# Editing a minibinder against a MarR family regulator

A tryptophan, with its broad two-ring side chain, sits among leucines and a phenylalanine on one helix of our target, a MarR family winged helix-turn-helix transcriptional regulator from Desulfovibrionaceae. Facing it is a helical minibinder of 70 residues.

Target sequence: MLVCSKEESGVSYQLLRVAWLLFDYDKKTHFYGTDKRLFEAEIHLIVAIKENPGFHVAALAQKFGVTKGAVSQLVQKLQKKGMVTKQSDPDNQSKVLLRLTTKGQTAYSTHASFHREFDEKVNKLLEEESEDHVLFLKRFLSTMAQDIESREE

Starting design: VSEVDRFLARFFRMMARVIKEEVGGDPELREEYRRLVERAASAPPSEYAPLLRELLRLDRKASWARAARN

Folding the sequences together gives this model.
């Protein structure tokens, strides 16, 4: 008989399972409320364009740790999918500004709604818990994150 | 070996499985993946978090390459 091991039923295993499910979800292509499938990199670029108005290709490349050529290629694919447009920078015509189209805005908003839905589910799971229990949970997660971040290289 | 160390090691292995498929079409990324996995095989627990950060960086490169190809 498979006994659910302490590792599989423990808190650390449950954290691992949640992290894996979120990571795996991001790896799949999704429509994000549009007529085109978007890869993980594409939706992340759409988000970055929306959240960083005025960023040029070079700034986006630095943000993602990829080449300017890689950003330019993905911007072209997003243009082909109807998600972004290019505009001349009125202060520097050698630079190109990026804007979301209506469809690109739909993708952004749909992606953001997934995060809100996740937040709502978490809040519902915790609605019967005392403030002290919720505070303990927050402290536990923060302590674990700090421990991971503080590890030597 | 702490529970955090075990968590990081398991998470690295699970993520590496997915990233292996993403790097398969790019020779440079395949070599980065191979070197990273080789380092991880004998790494002490103090290196687990840095190795995971490197894997996530590789994942981002692979995700961009995959999107560019398709």
């Amino acid at each position: 008989m498979l006994v659910c091991s302490k590792e599989e039923s423990g808190v650390s295993y449950q954290l691992l399972r949640v992290a894996w499910l979120l990571f795996d979800y991001d790896k799949k292509t999704h429509f994000y409320g549009t007529d085109k499938r978007l890869f993980e990199a594409e939706i992340h670029l759409i988000v970055a364009i929306k959240e960083n108005p005025g960023f040029h290709v070079a700034a986006l490349a630095q943000k993602f740790g990829v080449t300017k050529g890689a950003v330019s290629q993905l911007v072209q694919k997003l243009q082909k999918k109807g998600m972004v447009t290019k505009q001349s920078d009125p202060d520097n015509q050698s630079k190109v500004l990026l804007r979301l189209t209506t469809k690109g805005q739909t993708a952004y908003s749909t992606h953001a709604s997934f995060h809100r839905e996740f937040d709502e589910k978490v809040n519902k799971l915790l609605e019967e818990e005392s403030e002290d229990h919720v505070l303990f949970l927050k402290r536990f997660l923060s302590t674990m994150a700090q421990d991971i971040e503080s590890r030597e290289e | 070996v702490s529970e955090v160390d075990r968590f990081l090691a398991r998470f690295f292995r699970m993520m590496a499985r997915v990233i292996k498929e993403e790097v398969g079409g790019d020779p440079e990324l395949r070599e980065e993946y191979r070197r990273l996995v080789e380092r991880a095989a004998s790494a002490p627990p103090s290196e687990y978090a840095p190795l995971l950060r490197e894997l996530l960086r590789l994942d981002r490169k692979a995700s961009w390459a995959r999107a560019a190809r398709n």

The binder's first helix lies along that tryptophan, W20, and target residues L16 and F23. Its third helix reaches the target's K27 and a hydrophobic patch around V66 and L74. Each trial edits the best design so far, called the reference. All structures and binding effects here are computed, and confirming them would take experiments.

## L8F/R10K/R17E

What do three edits in the first helix do? Predicted binding stays about the same, so the reference stands.

Binder L8 rests against target I148, and phenylalanine also reaches D147. Lysine at position 10 keeps the contact with target L16 but loses the salt bridge to E7, while position 17 has no steady partner either way. The binder's N-terminal contacts with target R151 disappear too, suggesting they are dispensable here.

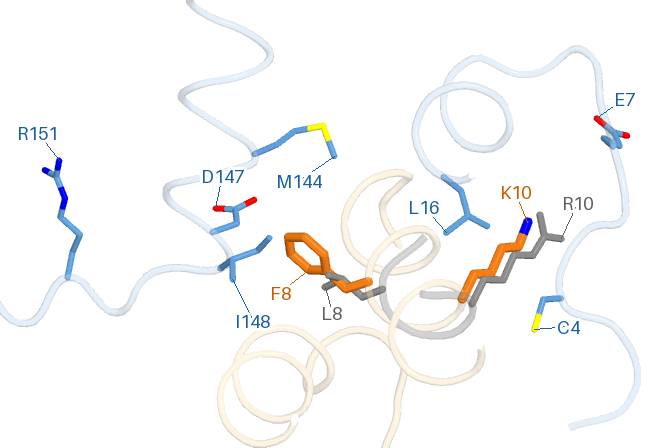
R10K and L8F near target E7, L16, D147 and I148, with old side chains gray, new ones orange and target residues blue. Dashes in these pictures mark polar contacts in a single prediction; the text counts only contacts that most of the models share.

## V18G/I19V

What if two neighbours in the first helix shrink? The pair leaves predicted binding essentially unchanged and is set aside.

Binder V18 touches target W20 and F23, whereas glycine only grazes W20. Position 19 makes no lasting contact in either form. Target K27 also loses its links to binder E22 and S63. The contacts do not explain why these losses cost so little.

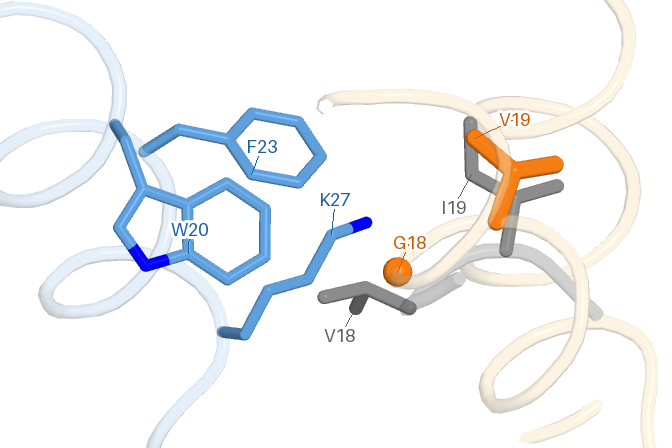
V18G and I19V beside target W20, F23 and K27.

## D59E/W64M

How does the third helix take a longer acid and a methionine? This combination is predicted to impair binding, and it is dropped.

In the reference, binder D59 touches target F23 and forms a salt bridge with K27, close to the like-charged E40. Binder W64 lies against target A41, L45, F64, V66, A70, V71 and L74. The variant cannot be placed reliably. Flexible methionine may fill that patch less well than a ring, but either edit could be responsible.

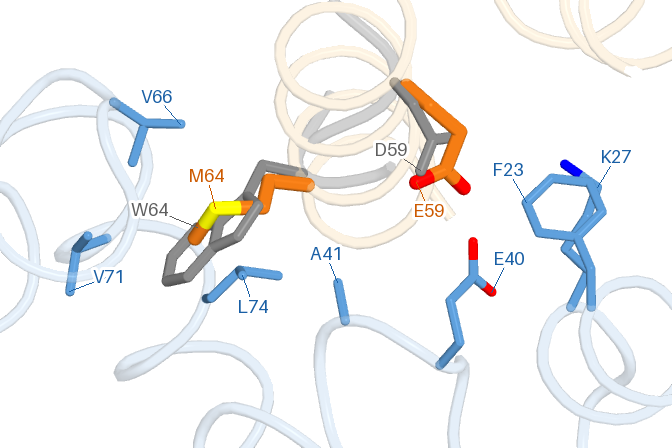
W64M and D59E with target K27, E40, V66, V71 and L74.

## E3H/L8W

Do a histidine and a tryptophan early in the first helix matter? No real change in binding is predicted, and neither is kept.

Position 3 has no steady partner before or after. Tryptophan at position 8 extends leucine's contact with target I148 to M144 and D147, hydrogen bonding to the latter. Binder L52 and R53 also reach I148, while S2 and V4 let go of target R151. The gains and losses may cancel.

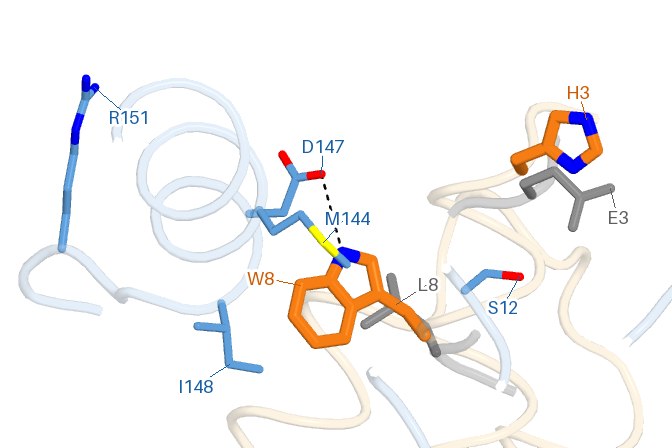
L8W and E3H near target M144, D147, I148 and R151.

## S63Y

What happens when a serine in the third helix becomes tyrosine? S63Y is predicted to impair binding severely, so serine stays.

The small hydroxyl of binder S63 hydrogen bonds to target K27 and E40. Tyrosine carries its hydroxyl at the far end of a bulky ring, and the variant has no dependable binding position. Crowding is a plausible cause.

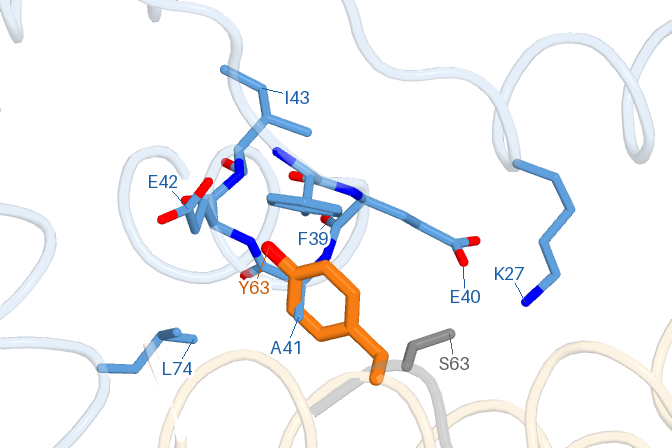
S63Y laid onto the reference pose, beside target K27, F39, E40 and A41.

## M15P/E47R

What comes of a proline in the first helix and a charge reversal in the third? Modelled binding holds level, and the reference is unchanged.

Proline touches target F23, as binder M15 does. Arginine at position 47 reaches target E153, where glutamate has no steady contact, and binder A67 picks up target E42. Proline usually strains a helix, so its apparent tolerance deserves caution.

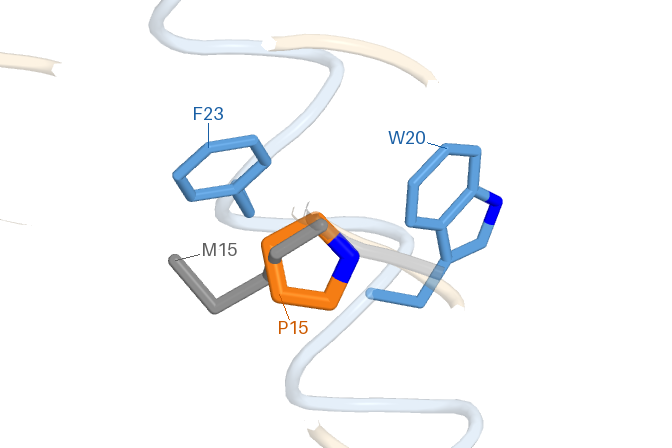
M15P next to target W20 and F23.

## F11M/E22R

Can the first helix trade a ring for methionine and an acid for a base? The prediction is that these edits impair binding, and both are discarded.

Binder F11 sits against target L16 and A19, and binder E22 pairs with target K27. The variant's placement is uncertain. Arginine could repel K27, and methionine could cover the hydrophobic surface less well, but the trial cannot separate these effects.

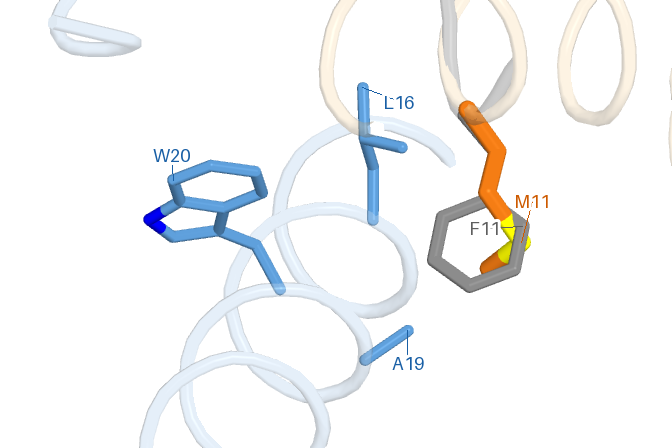
F11M facing target L16, A19 and W20.

## S46R/A67R/N70I

How do two arginines in the third helix and a C-terminal isoleucine fare? They are predicted to impair binding sharply and go no further.

Binder S46 has no steady partner. Binder A67 and N70 both touch target F39, and N70 makes a backbone hydrogen bond to target K77. No trustworthy complex emerges for the variant. Arginine may be too large for the space alanine occupies, though the other edits could contribute.

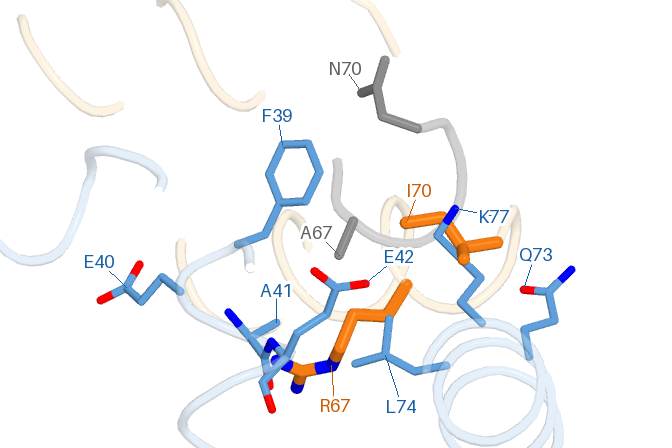
A67R and N70I laid onto the reference pose, near target F39, E42 and K77.

## P45E/E47A/D59M

What about rearranging the acids of the third helix? The set is expected to impair binding and is left behind.

Binder P45 only brushes target R151, and E47 has no lasting contact. Methionine at position 59 cannot form aspartate's salt bridge with target K27. That is the clearest suspect, but the edits arrive together and the variant's position is unresolved.

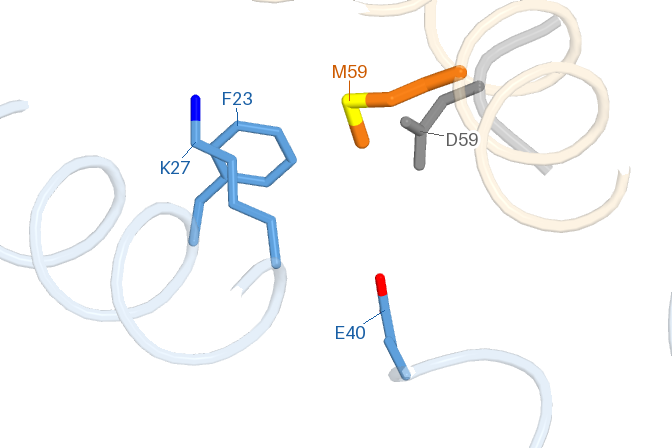
D59M beside target F23, K27 and E40.

## E22D/W64F

What do a shorter acid and a smaller ring bring? Together they are predicted to improve binding, and this design becomes the reference.

Aspartate at position 22, in the first helix, preserves the salt bridge to target K27. In the third helix, phenylalanine gives up target L45 but keeps the rest of tryptophan's hydrophobic patch, and binder A67 now reaches target L74. The smaller ring may let the helix settle more snugly, although neither edit is tested alone.

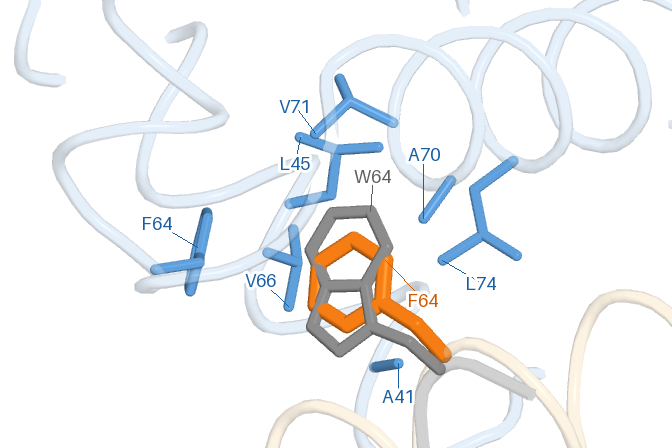
W64F among target A41, L45, F64, V66, A70, V71 and L74.

## L8R/F64K

Can positions 8 and 64 carry positive charges? The pair is predicted to impair binding heavily, so the reference stands.

Binder L8 contacts target I148, and binder F64 occupies the patch around target V66, V71 and L74. The variant finds no convincing fit. Burying lysine's charge among nonpolar side chains would be costly, which makes F64K the likelier cause, though L8R may add to it.

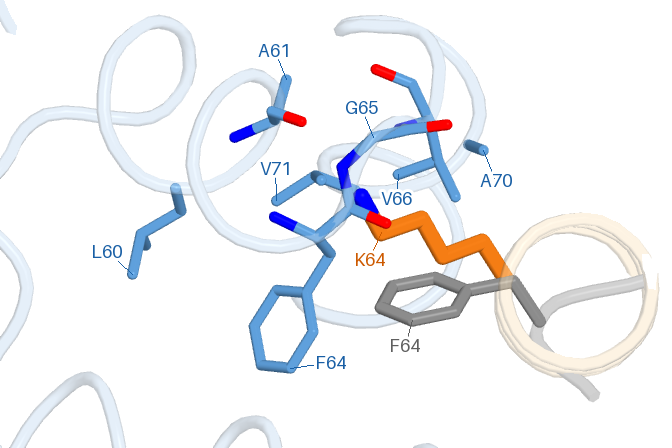
F64K laid onto the reference pose, among target F64, V66, A70 and V71.

## D59Q/A68Q

How do two glutamines suit the third helix? They are expected to impair binding greatly, and neither is retained.

Glutamine at position 59 removes the charge that pairs with target K27. At position 68 it replaces an alanine that skims target Q73, L74 and K77. The variant's contacts cannot be read reliably. Every trial so far that replaces D59 fares poorly, but always alongside other edits.

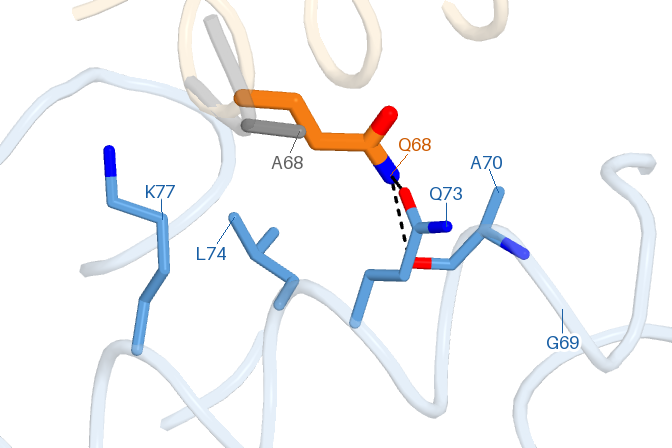
A68Q near target Q73, L74 and K77.

## M14R

What does arginine do midway along the first helix? M14R is predicted to improve binding and joins the reference.

Binder M14 touches target L16 and W20, while arginine touches only W20. A positive side chain can interact favorably with tryptophan's electron-rich rings, which may account for the gain. Binder S63 meanwhile loses its hydrogen bonds to target K27 and E40, suggesting that tyrosine's earlier trouble there has more to do with bulk than lost bonds.

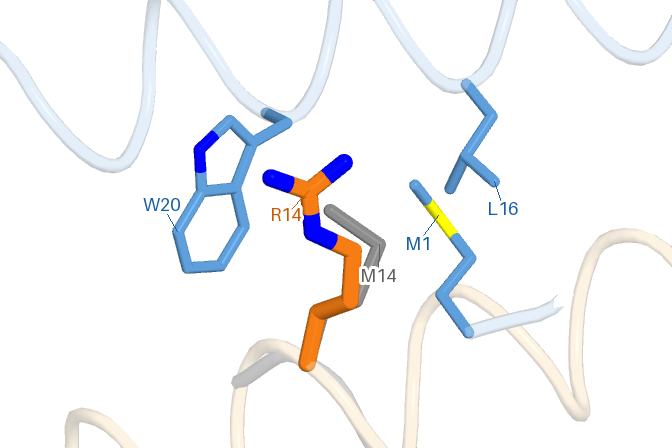
M14R beside target L16 and W20.

## R53K/A68I

What follows from lysine and isoleucine in the third helix? The model predicts that they improve binding, and both carry forward.

Lysine keeps binder R53's salt bridge to target E152, with less surface contact. Isoleucine extends binder A68's contact with target Q73 to A70 and L74, while binder A67 loses L74. Better coverage of this nonpolar edge is a reasonable explanation, though the credit belongs to the pair.

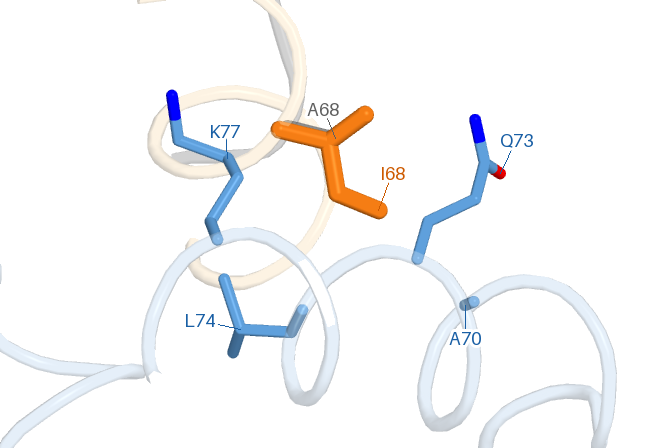
A68I against target A70, Q73, L74 and K77.

## L8V/K53L

Does it matter if position 8 shrinks and position 53 loses its charge? Predicted binding hardly moves, and the reference remains.

Valine withdraws from target I148 and only grazes L16. Leucine at position 53 gives up the salt bridge to target E152 and meets I148 instead. One helix may be covering what the other leaves exposed.

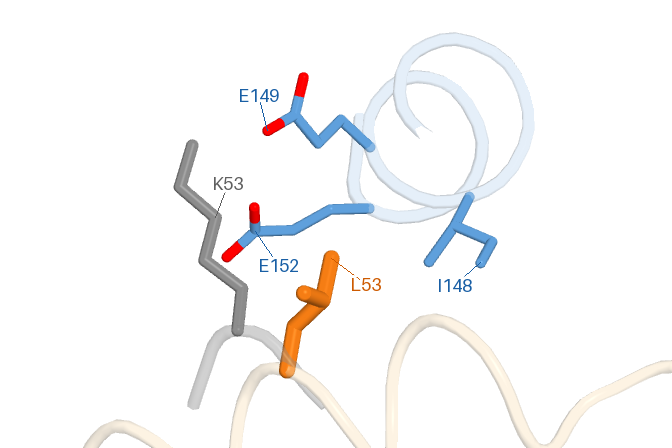
K53L near target I148, E149 and E152.

## S42A/R60V/N70S

What is the effect of three smaller side chains? This trio is predicted to improve binding, giving a new reference.

Position 42, in the second helix, has no steady target contact either way. Valine at position 60, in the third, still touches target F64 but loses arginine's hydrogen bond to its backbone. The terminal serine keeps target F39 and restores the backbone hydrogen bond to K77 seen in the starting design. These contacts do not reveal which edit helps.

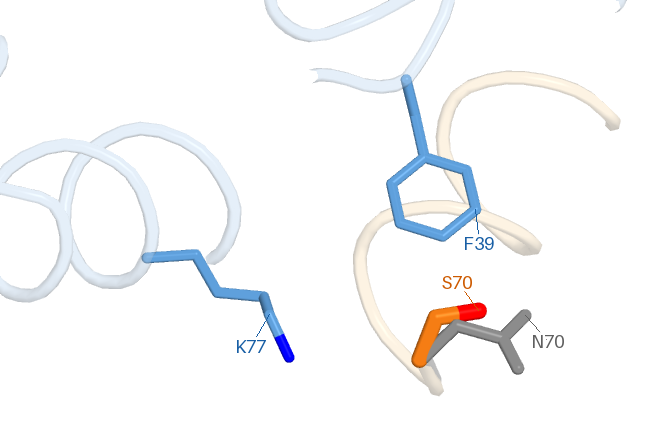
N70S beside target F39 and K77.

## The final design and what the target wants

The best design overall carries M14R/E22D/S42A/R53K/R60V/W64F/A68I/N70S. It is predicted to improve binding greatly over the start, and its interface is modelled with confidence.

Final sequence: VSEVDRFLARFFRRMARVIKEDVGGDPELREEYRRLVERAAAAPPSEYAPLLKELLRLDVKASFARAIRS

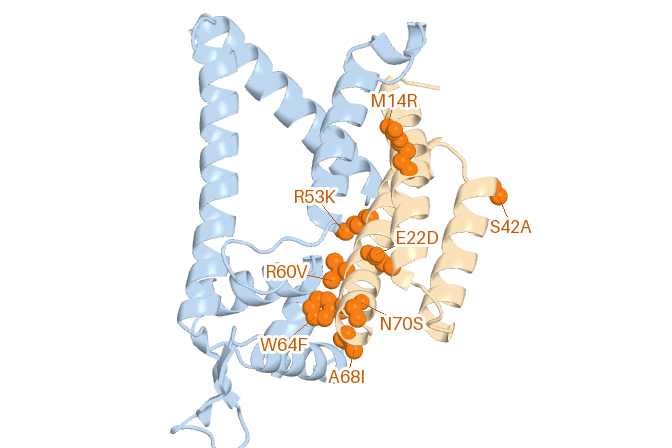
The final complex, with the target pale blue, the binder pale orange and side chains that differ from the start as orange spheres.

Along the first helix, the predictions favor hydrophobic binder residues F7, F11 and M15 over target L16, A19 and F23, with arginine at position 14 against W20. Position 8 accepts nonpolar side chains of several sizes. Around target K27, the favored designs keep acids at binder positions 22 and 59.

In the third helix, the predictions favor an aromatic ring at binder position 64, filling the patch formed by target A41, F64, V66, A70, V71 and L74. The best design has phenylalanine there, valine at 60 and isoleucine at 68, with small residues at 63 and 67. Its K53 pairs with target E152, though that bridge appears replaceable.

The clearest thing to avoid is a bulky ring at binder position 63. With less certainty, because those edits come in groups, the predictions also argue against lysine or methionine at 64, arginine at 22 or 67, and replacing D59.